Client: Which surface of the target does this nanobody cover? The target is a dinitrogenase iron-molybdenum cofactor biosynthesis domain-containing protein from Candidatus Lokiarchaeota.

Target sequence: MEMKKMSRMIGVPSDGPDLSDQISEHFGHAHYFLGIKLIDHSYEKVFSIPNEGHSSCMEPVMNMKKREVTDMIVGGIGGRPFMGFNQVGINLHLGVQGKSVDDNVKLLLEGKLKPLNGPSCSGGTAQSHSH

Starting nanobody: QVQLVESGGGLVQPGGSLRLSCAASGFTGSFGFRGWYRQAPGKQRELVARFAGGIYTDYADSVKGRFTISGDNAKNTVYLQMNSLKPEDTAVYYCNAIRLIGGSGGDTYDYWGQGTQVTVSS

Predicted complex (target, then binder):
Amino acid sequence: MEMKKMSRMIGVPSDGPDLSDQISEHFGHAHYFLGIKLIDHSYEKVFSIPNEGHSSCMEPVMNMKKREVTDMIVGGIGGRPFMGFNQVGINLHLGVQGKSVDDNVKLLLEGKLKPLNGPSCSGGTAQSHSH
Amino acid sequence: QVQLVESGGGLVQPGGSLRLSCAASGFTGSFGFRGWYRQAPGKQRELVARFAGGIYTDYADSVKGRFTISGDNAKNTVYLQMNSLKPEDTAVYYCNAIRLIGGSGGDTYDYWGQGTQVTVSS
């Protein structure tokens, strides 16, 4: 069954609360989660929530689902939150680190970001390395 | 100046196929939203197909399974493959492209082609 024709909601882990702030290097290091809604021929930020840390690793995933996020742009993500997003049906896209949230949203809409099909972080691998 | 130029329209029998192209000139960047609309005589312009990057592709119910939109970012070109054409598909087809400027309000520039006629008749 095809997804509805409705607007999409993009979630982005961010270093700050604004579209001009850089995306977080890692999902787990995010200071904020931004929500960007696709509207008729454009987009707008519709939420900015601080990451309070120390919650369960599933809390940010469930918060995104509750806010109707359909797609995430991440600079990197560990295995547990990656699996969590897949379980709730949120698509993941590999963002460009060093660029703003706004730049990454534009890149996504221009078809320039790759789908993320597995965890992506410099310290984490599927081999379960020591932390 | 940015110009969108449609091509590939024409006269075709029911059940036939056409491929429309929309080439952008005067612009070396990328578009975010790209699509095709159509307008039959005496009717309002309606969405046929639209896509945005890796997020979605959207089709009018009347063309699902028969039409396919695709793009070539390197050529700044959008295509509409139209198969199993019906007399009801007769219309002027317009290309639409949205240049994303960004900022907190999501500023854009909206471009339209001049249109290409598609006529499906027995």

Consultant: It covers a helix bearing target K106, L108 and L109, neighboring strands with I10 and L38, and the D40 to S42 loop. Binder I55, Y56 and L100 lie against the helix and strands, while binder F33 and R50 meet the loop. Numbering is sequential along each chain, not by an antibody scheme. Every structure and outcome here is computed, and none is measured.

Client: The first variant has D58E in CDR2 and G105D in CDR3. D58 grazes target K5, and G105 grazes target S42 and Y43. Do the edits help or hurt?

Consultant: They are predicted to help, and this becomes the working design. E58 rests against target K5, while D105 has no stable partner. Binder Y56 gains target M6, and binder F33 loses target L109. The longer glutamate may reach the lysine better, though its effect is not isolated.

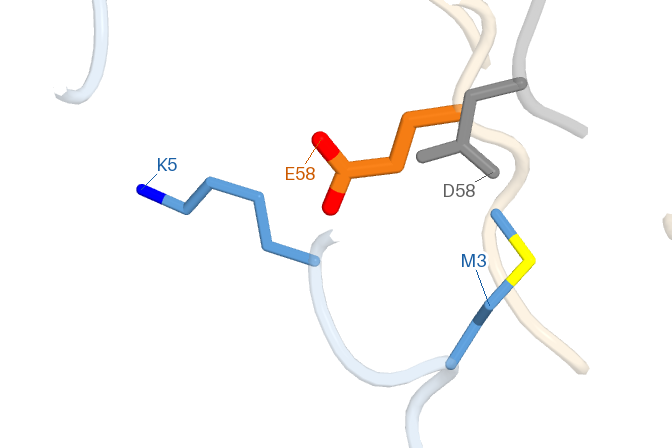
D58E beside target M3 and K5, with the old side chain gray, the new one orange and target residues blue. The close-ups each come from a single predicted structure, whose polar contacts are dashed; only those that persist from model to model count as bonds in the text.

Client: In CDR3, N96 and D110 both brush target H41. With N96H and D110N, would binding get stronger?

Consultant: No, it is predicted to weaken greatly. No reliable binding arrangement emerges, so contacts cannot explain the loss.

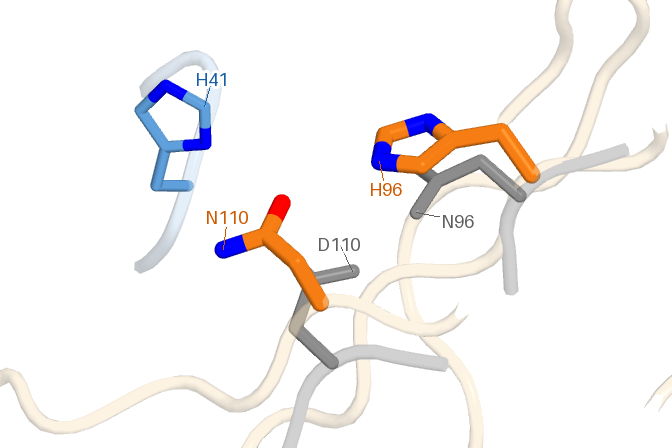
N96H and D110N near target H41.

Client: G32 in CDR1 skims target L109 and E110, and L100 in CDR3 sits against target Y43, K106 and L109. Do G32D and L100Y strengthen or weaken the complex?

Consultant: They weaken the modelled complex sharply, leaving the binder's placement uncertain. Aspartate might repel target E110, or tyrosine might be too bulky for the leucine's site.

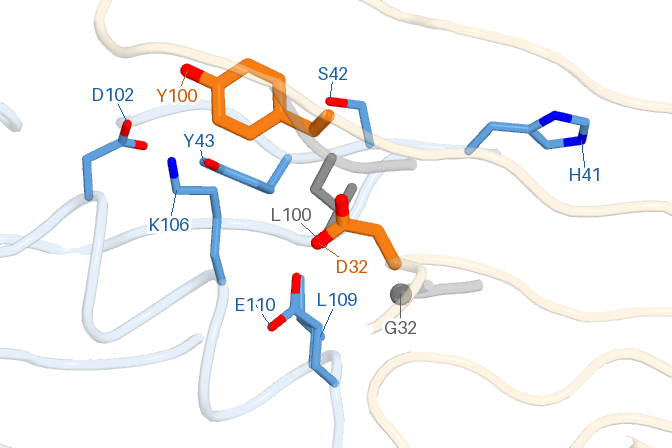
G32D and L100Y laid onto the earlier pose, with target Y43, K106, L109 and E110.

Client: F33 in CDR1 leans on target H41 and S42. Does F33L help or hurt, combined with L100T against the helix and D110F near target H41?

Consultant: The combination is predicted to hurt badly, and no dependable pose remains. Losing the aromatic ring and shortening L100 could both cost packing, but the edits cannot be separated.

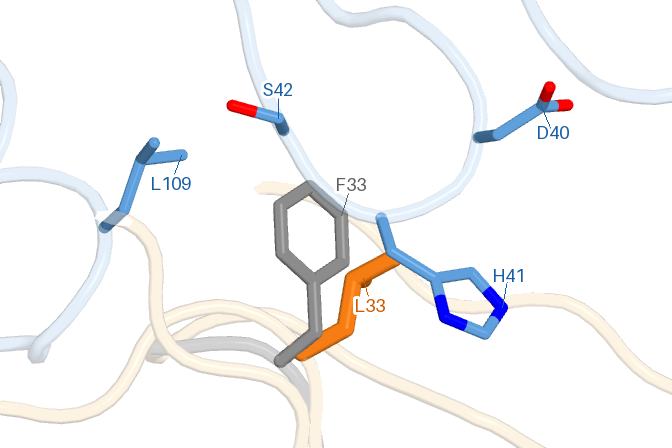
F33L laid onto the earlier pose, with target D40, H41, S42 and L109.

Client: Y56 in CDR2 contacts target K5, M6, R8 and L38. If the binder carried Y56F, plus G32Y and L100Q along the target helix, would it bind more strongly?

Consultant: No, far weaker binding is expected, and its position is unresolved. Y56F removes only a hydroxyl, while the other edits add bulk or polarity near target L109. Any of these could be responsible.

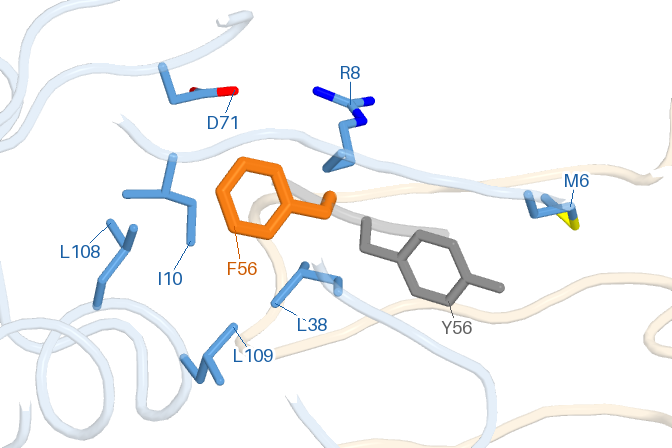
Y56F among target M6, R8, I10 and L38.

Client: G54 in CDR2 and D105 in CDR3 lack stable contacts, and S104 just reaches target L19. Do G54T, S104G and D105G strengthen or weaken the complex?

Consultant: They are predicted to strengthen it. This becomes the working design, keeping E58 and restoring the original G105. T54 lightly touches target H93, G104 brushes target L19, Y43 and D102, and G105 grazes Y43. Hydrogen bonds from binder Y37 to target H41 and binder G106 to target S42 disappear, as does binder T108's packing on S42. The contacts do not readily explain the gain, though glycines may let CDR3 bend more comfortably.

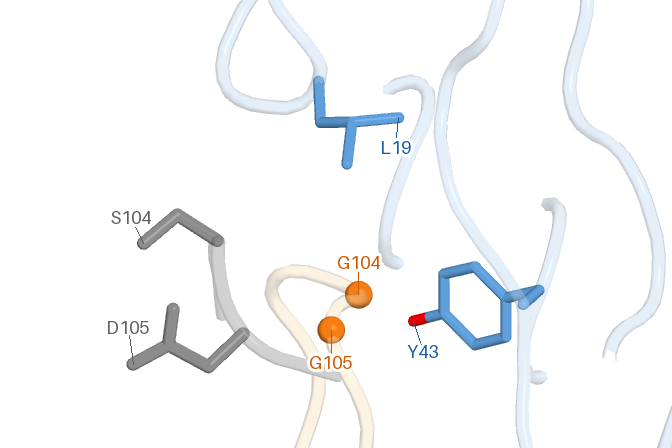
S104G and D105G near target L19 and Y43, with the old binder laid onto the new pose.

Client: In CDR3, I98 now only grazes target H41, and Y109 has no lasting contact. Do I98V and Y109E help or hurt?

Consultant: Neither, by prediction, so the working design stays. V98 settles against target H41, and binder D110 and G106 form hydrogen bonds to target H41 and S42, respectively. Binder R50 loses its salt bridge to target D40, so gains and losses may cancel.

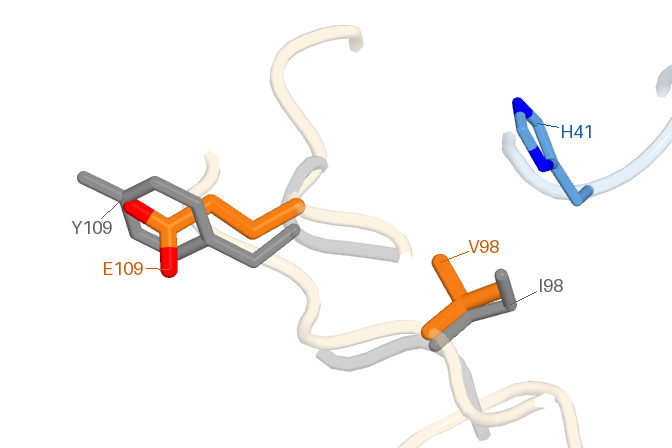
I98V and Y109E with target H41.

Client: L100 still meets target Y43, K106 and L109, and G106 in the same loop skims target S42. Would L100Q with G106L tighten binding?

Consultant: No, computed binding is much weaker. The binder shifts, with Q100 hydrogen-bonding to the backbone of target G89 and L106 engaging target R8. Binder R50, I55 and Y56 lose target D40, I10 and L38, respectively. The new contacts seem a poor trade for the original seating.

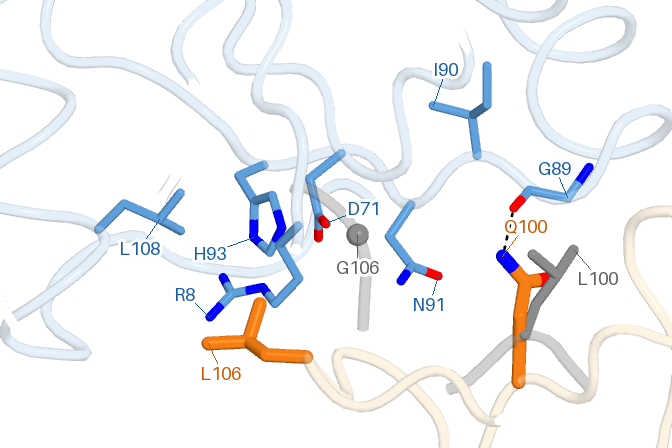
L100Q and G106L with target R8 and G89, the old binder laid onto the new pose.

Client: S30 in CDR1 touches target E110 and hydrogen-bonds to K112. The backbones of G53 in CDR2 and I101 in CDR3 bond to target L109 and K106, respectively. Do S30N, G53A and I101V strengthen or weaken the complex?

Consultant: They weaken it greatly in the prediction. N30 bonds to target E110's backbone, but A53 merely rests on target L109 and V101 hardly reaches target K106. Despite gains elsewhere, binder R50, A52 and I55 lose target D40, L109 and I10, respectively. The added methyl at 53 may obstruct a close backbone approach, though it is not tested alone.

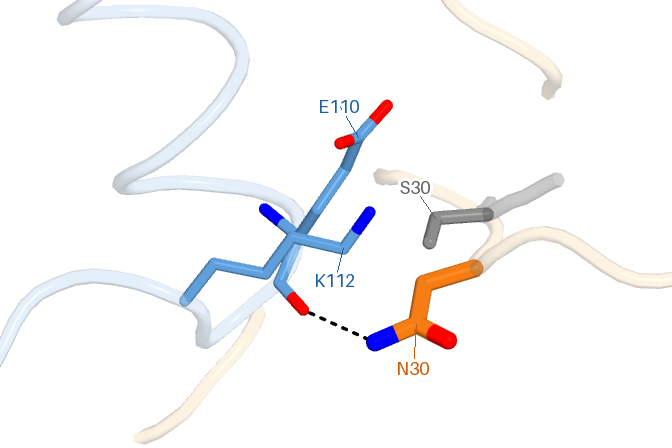
S30N beside target E110 and K112.

Client: What about S30T at that same site, with Y56W where the tyrosine lies on target R8 and L38? Does that help or hurt?

Consultant: It hurts predicted binding. W56 keeps those partners, and T30 touches target E110 and K112 without the hydrogen bond. Binder I101 also loses its backbone bond to target K106. New contacts elsewhere, including binder Y37 with target H41, apparently fail to compensate.

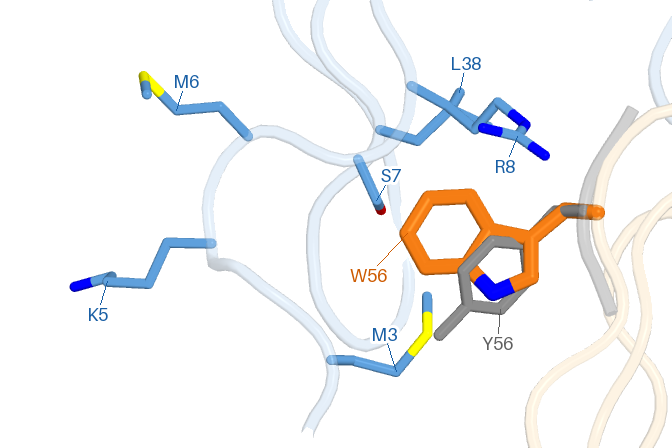
Y56W with target K5, M6, R8 and L38.

Client: I55 in CDR2 nestles among target I10, D71, L108 and L109, its backbone bonded to R8. Would I55Y, with I98Y near target H41 and L100E against the helix, make binding stronger?

Consultant: No, it is expected to be far weaker, with no trustworthy pose. Tyrosine may overfill the isoleucine's hollow, and glutamate puts a charge where leucine provides nonpolar packing.

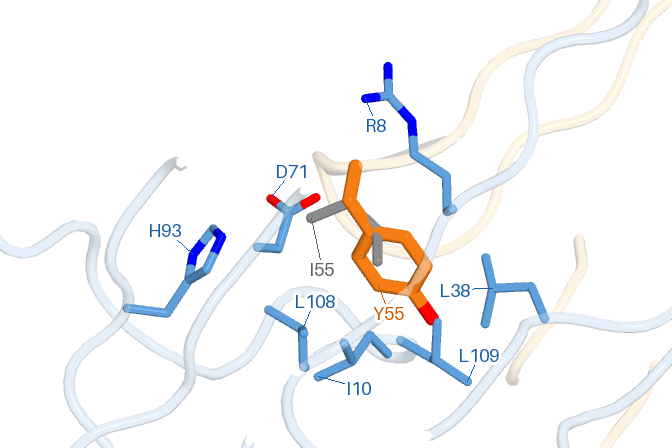
I55Y laid onto the earlier pose, among target I10, D71, L108 and L109.

Client: L100 spans target Y43, K106 and L109, while G104 brushes target L19, Y43 and D102. Do L100V and G104S strengthen or weaken the complex?

Consultant: The modelled complex weakens greatly. V100 keeps target Y43 and K106 but misses L109, while S104 makes the same faint contacts as glycine. Valine may be too short, although serine could also restrict the loop.

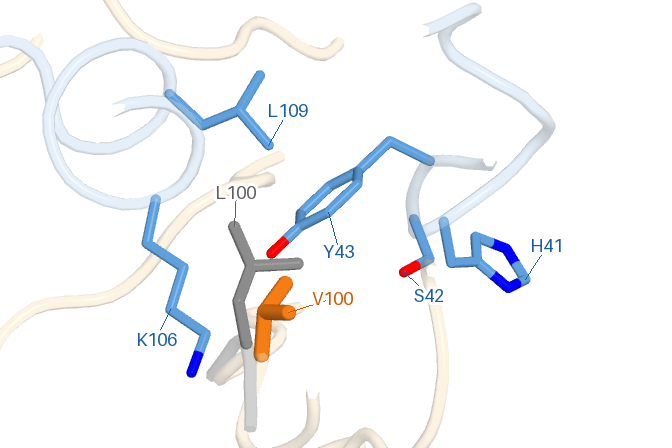
L100V with target Y43, K106 and L109.

Client: F33 contacts target H41 and S42, E58 meets target K5, and D107 in CDR3 grazes target S42. Do F33W, E58K and D107T help or hurt?

Consultant: They are predicted to hurt a great deal. W33 lies against target D40, H41 and L109, while K58 and T107 find no steady partner. Amid other rearrangements, binder I55 loses target L109 and binder L100 loses target Y43. The larger ring may displace them, and K58 probably repels target K5.

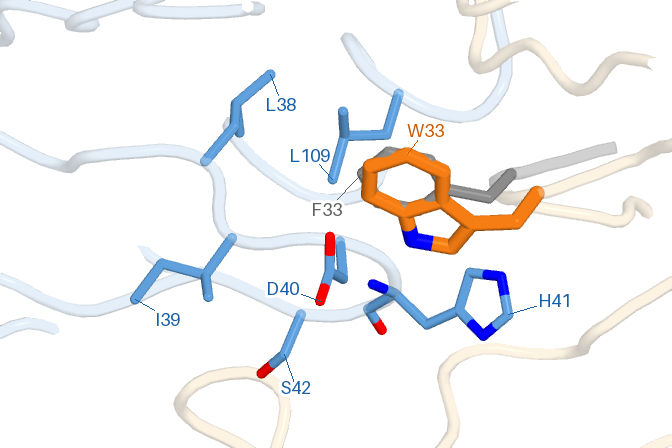
F33W with target D40, H41, S42 and L109.

Client: R50 in CDR2 forms a salt bridge with target D40 and hydrogen-bonds to its backbone. With R50K, plus F33L beside target H41 and S42, would binding improve?

Consultant: No, predicted binding falls steeply, and no convincing placement is found. Lysine keeps the charge but lacks arginine's reach and spread of hydrogen-bond donors. Either edit could loosen the hold on this target loop.

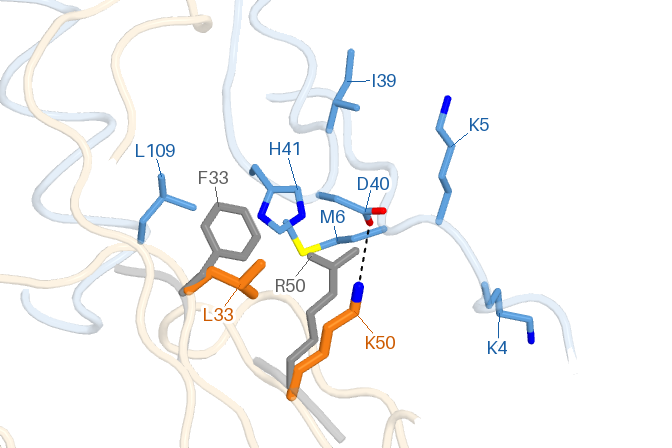
F33L and R50K with target D40, H41 and L109.

Client: Back in CDR3, I98 skims target H41, G106 skims target S42, and D110 now has no stable contact. Do I98V, G106S and D110N strengthen or weaken the complex?

Consultant: They do neither in the prediction, and are not kept. V98 rests on target H41, N110 grazes it, and S106 has no steady partner. Binder G104 and G105 gain backbone bonds to target D102 and S42, respectively. D110N is tolerated here, which casts suspicion on N96H in the earlier pair, although the background differs.

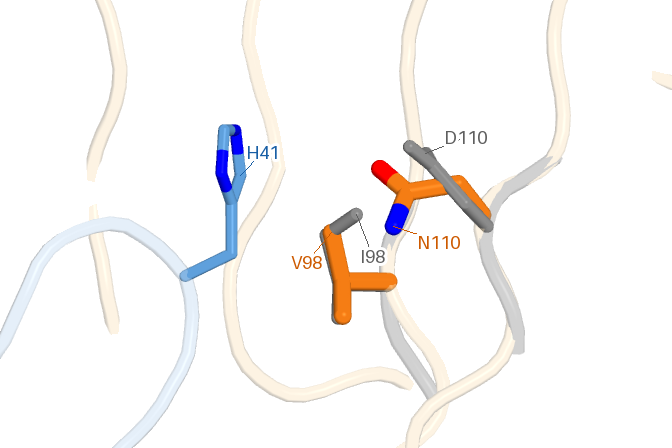
I98V and D110N near target H41.

Client: In CDR1, S30 engages target E110 and K112, and F31 lightly touches target L109 and E110. Do S30F and F31A help or hurt?

Consultant: They hurt computed binding severely. F30 scarcely touches the serine's partners, although A31's backbone bonds to target E110. Binder L100 loses target L109, and binder G103 loses its bond to target D102. Moving the aromatic bulk may reshape CDR1 and disturb how CDR3 sits.

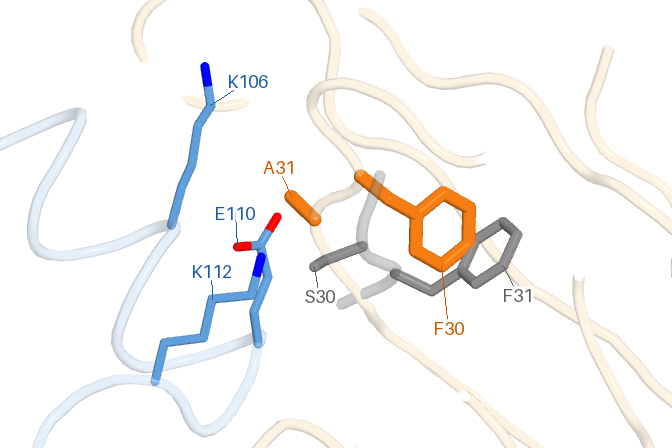
S30F and F31A with target K106, E110 and K112.

Client: Which design comes out best overall?

Consultant: The working design with G54T, D58E and S104G. It is predicted to be far better than the start, and its interface is modelled with confidence.

Final sequence: QVQLVESGGGLVQPGGSLRLSCAASGFTGSFGFRGWYRQAPGKQRELVARFAGTIYTEYADSVKGRFTISGDNAKNTVYLQMNSLKPEDTAVYYCNAIRLIGGGGGDTYDYWGQGTQVTVSS

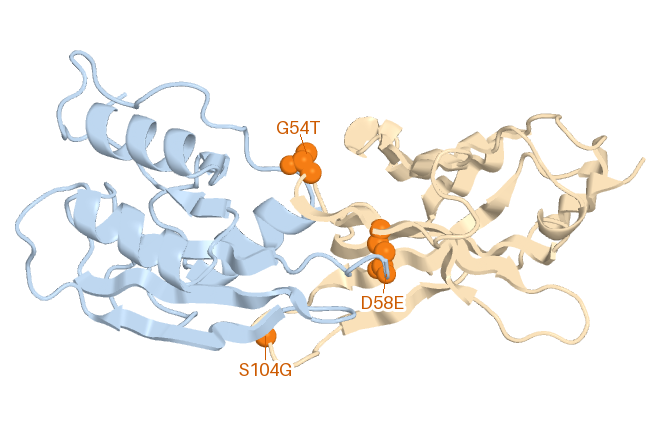
The whole final complex, with the target pale blue, the binder pale orange and side chains that differ from the start as orange spheres.

Client: So what does this target want from a binder?

Consultant: The predictions favor closely fitted nonpolar side chains around target L109, with binder I55 toward target I10 and L108, and binder L100 toward target Y43 and K106. Every variant replacing L100 fares much worse, though always alongside other edits. Binder F33 and Y56 supply aromatic packing against target H41 and S42, and R8 and L38, respectively.

Around that center, they favor small, polar S30 by target K112, R50 by target D40 and acidic E58 by target K5. The backbones of binder G53, I101 and G103 bond to the target helix, and the best design pairs T54 with a glycine-rich CDR3 tip.

They argue against enlarging binder residues 32, 53 or 55, resizing F33, making position 100 shorter, bulkier or polar, and facing target K5 with a positive charge. Since the edits come in groups, each single-position preference remains an inference.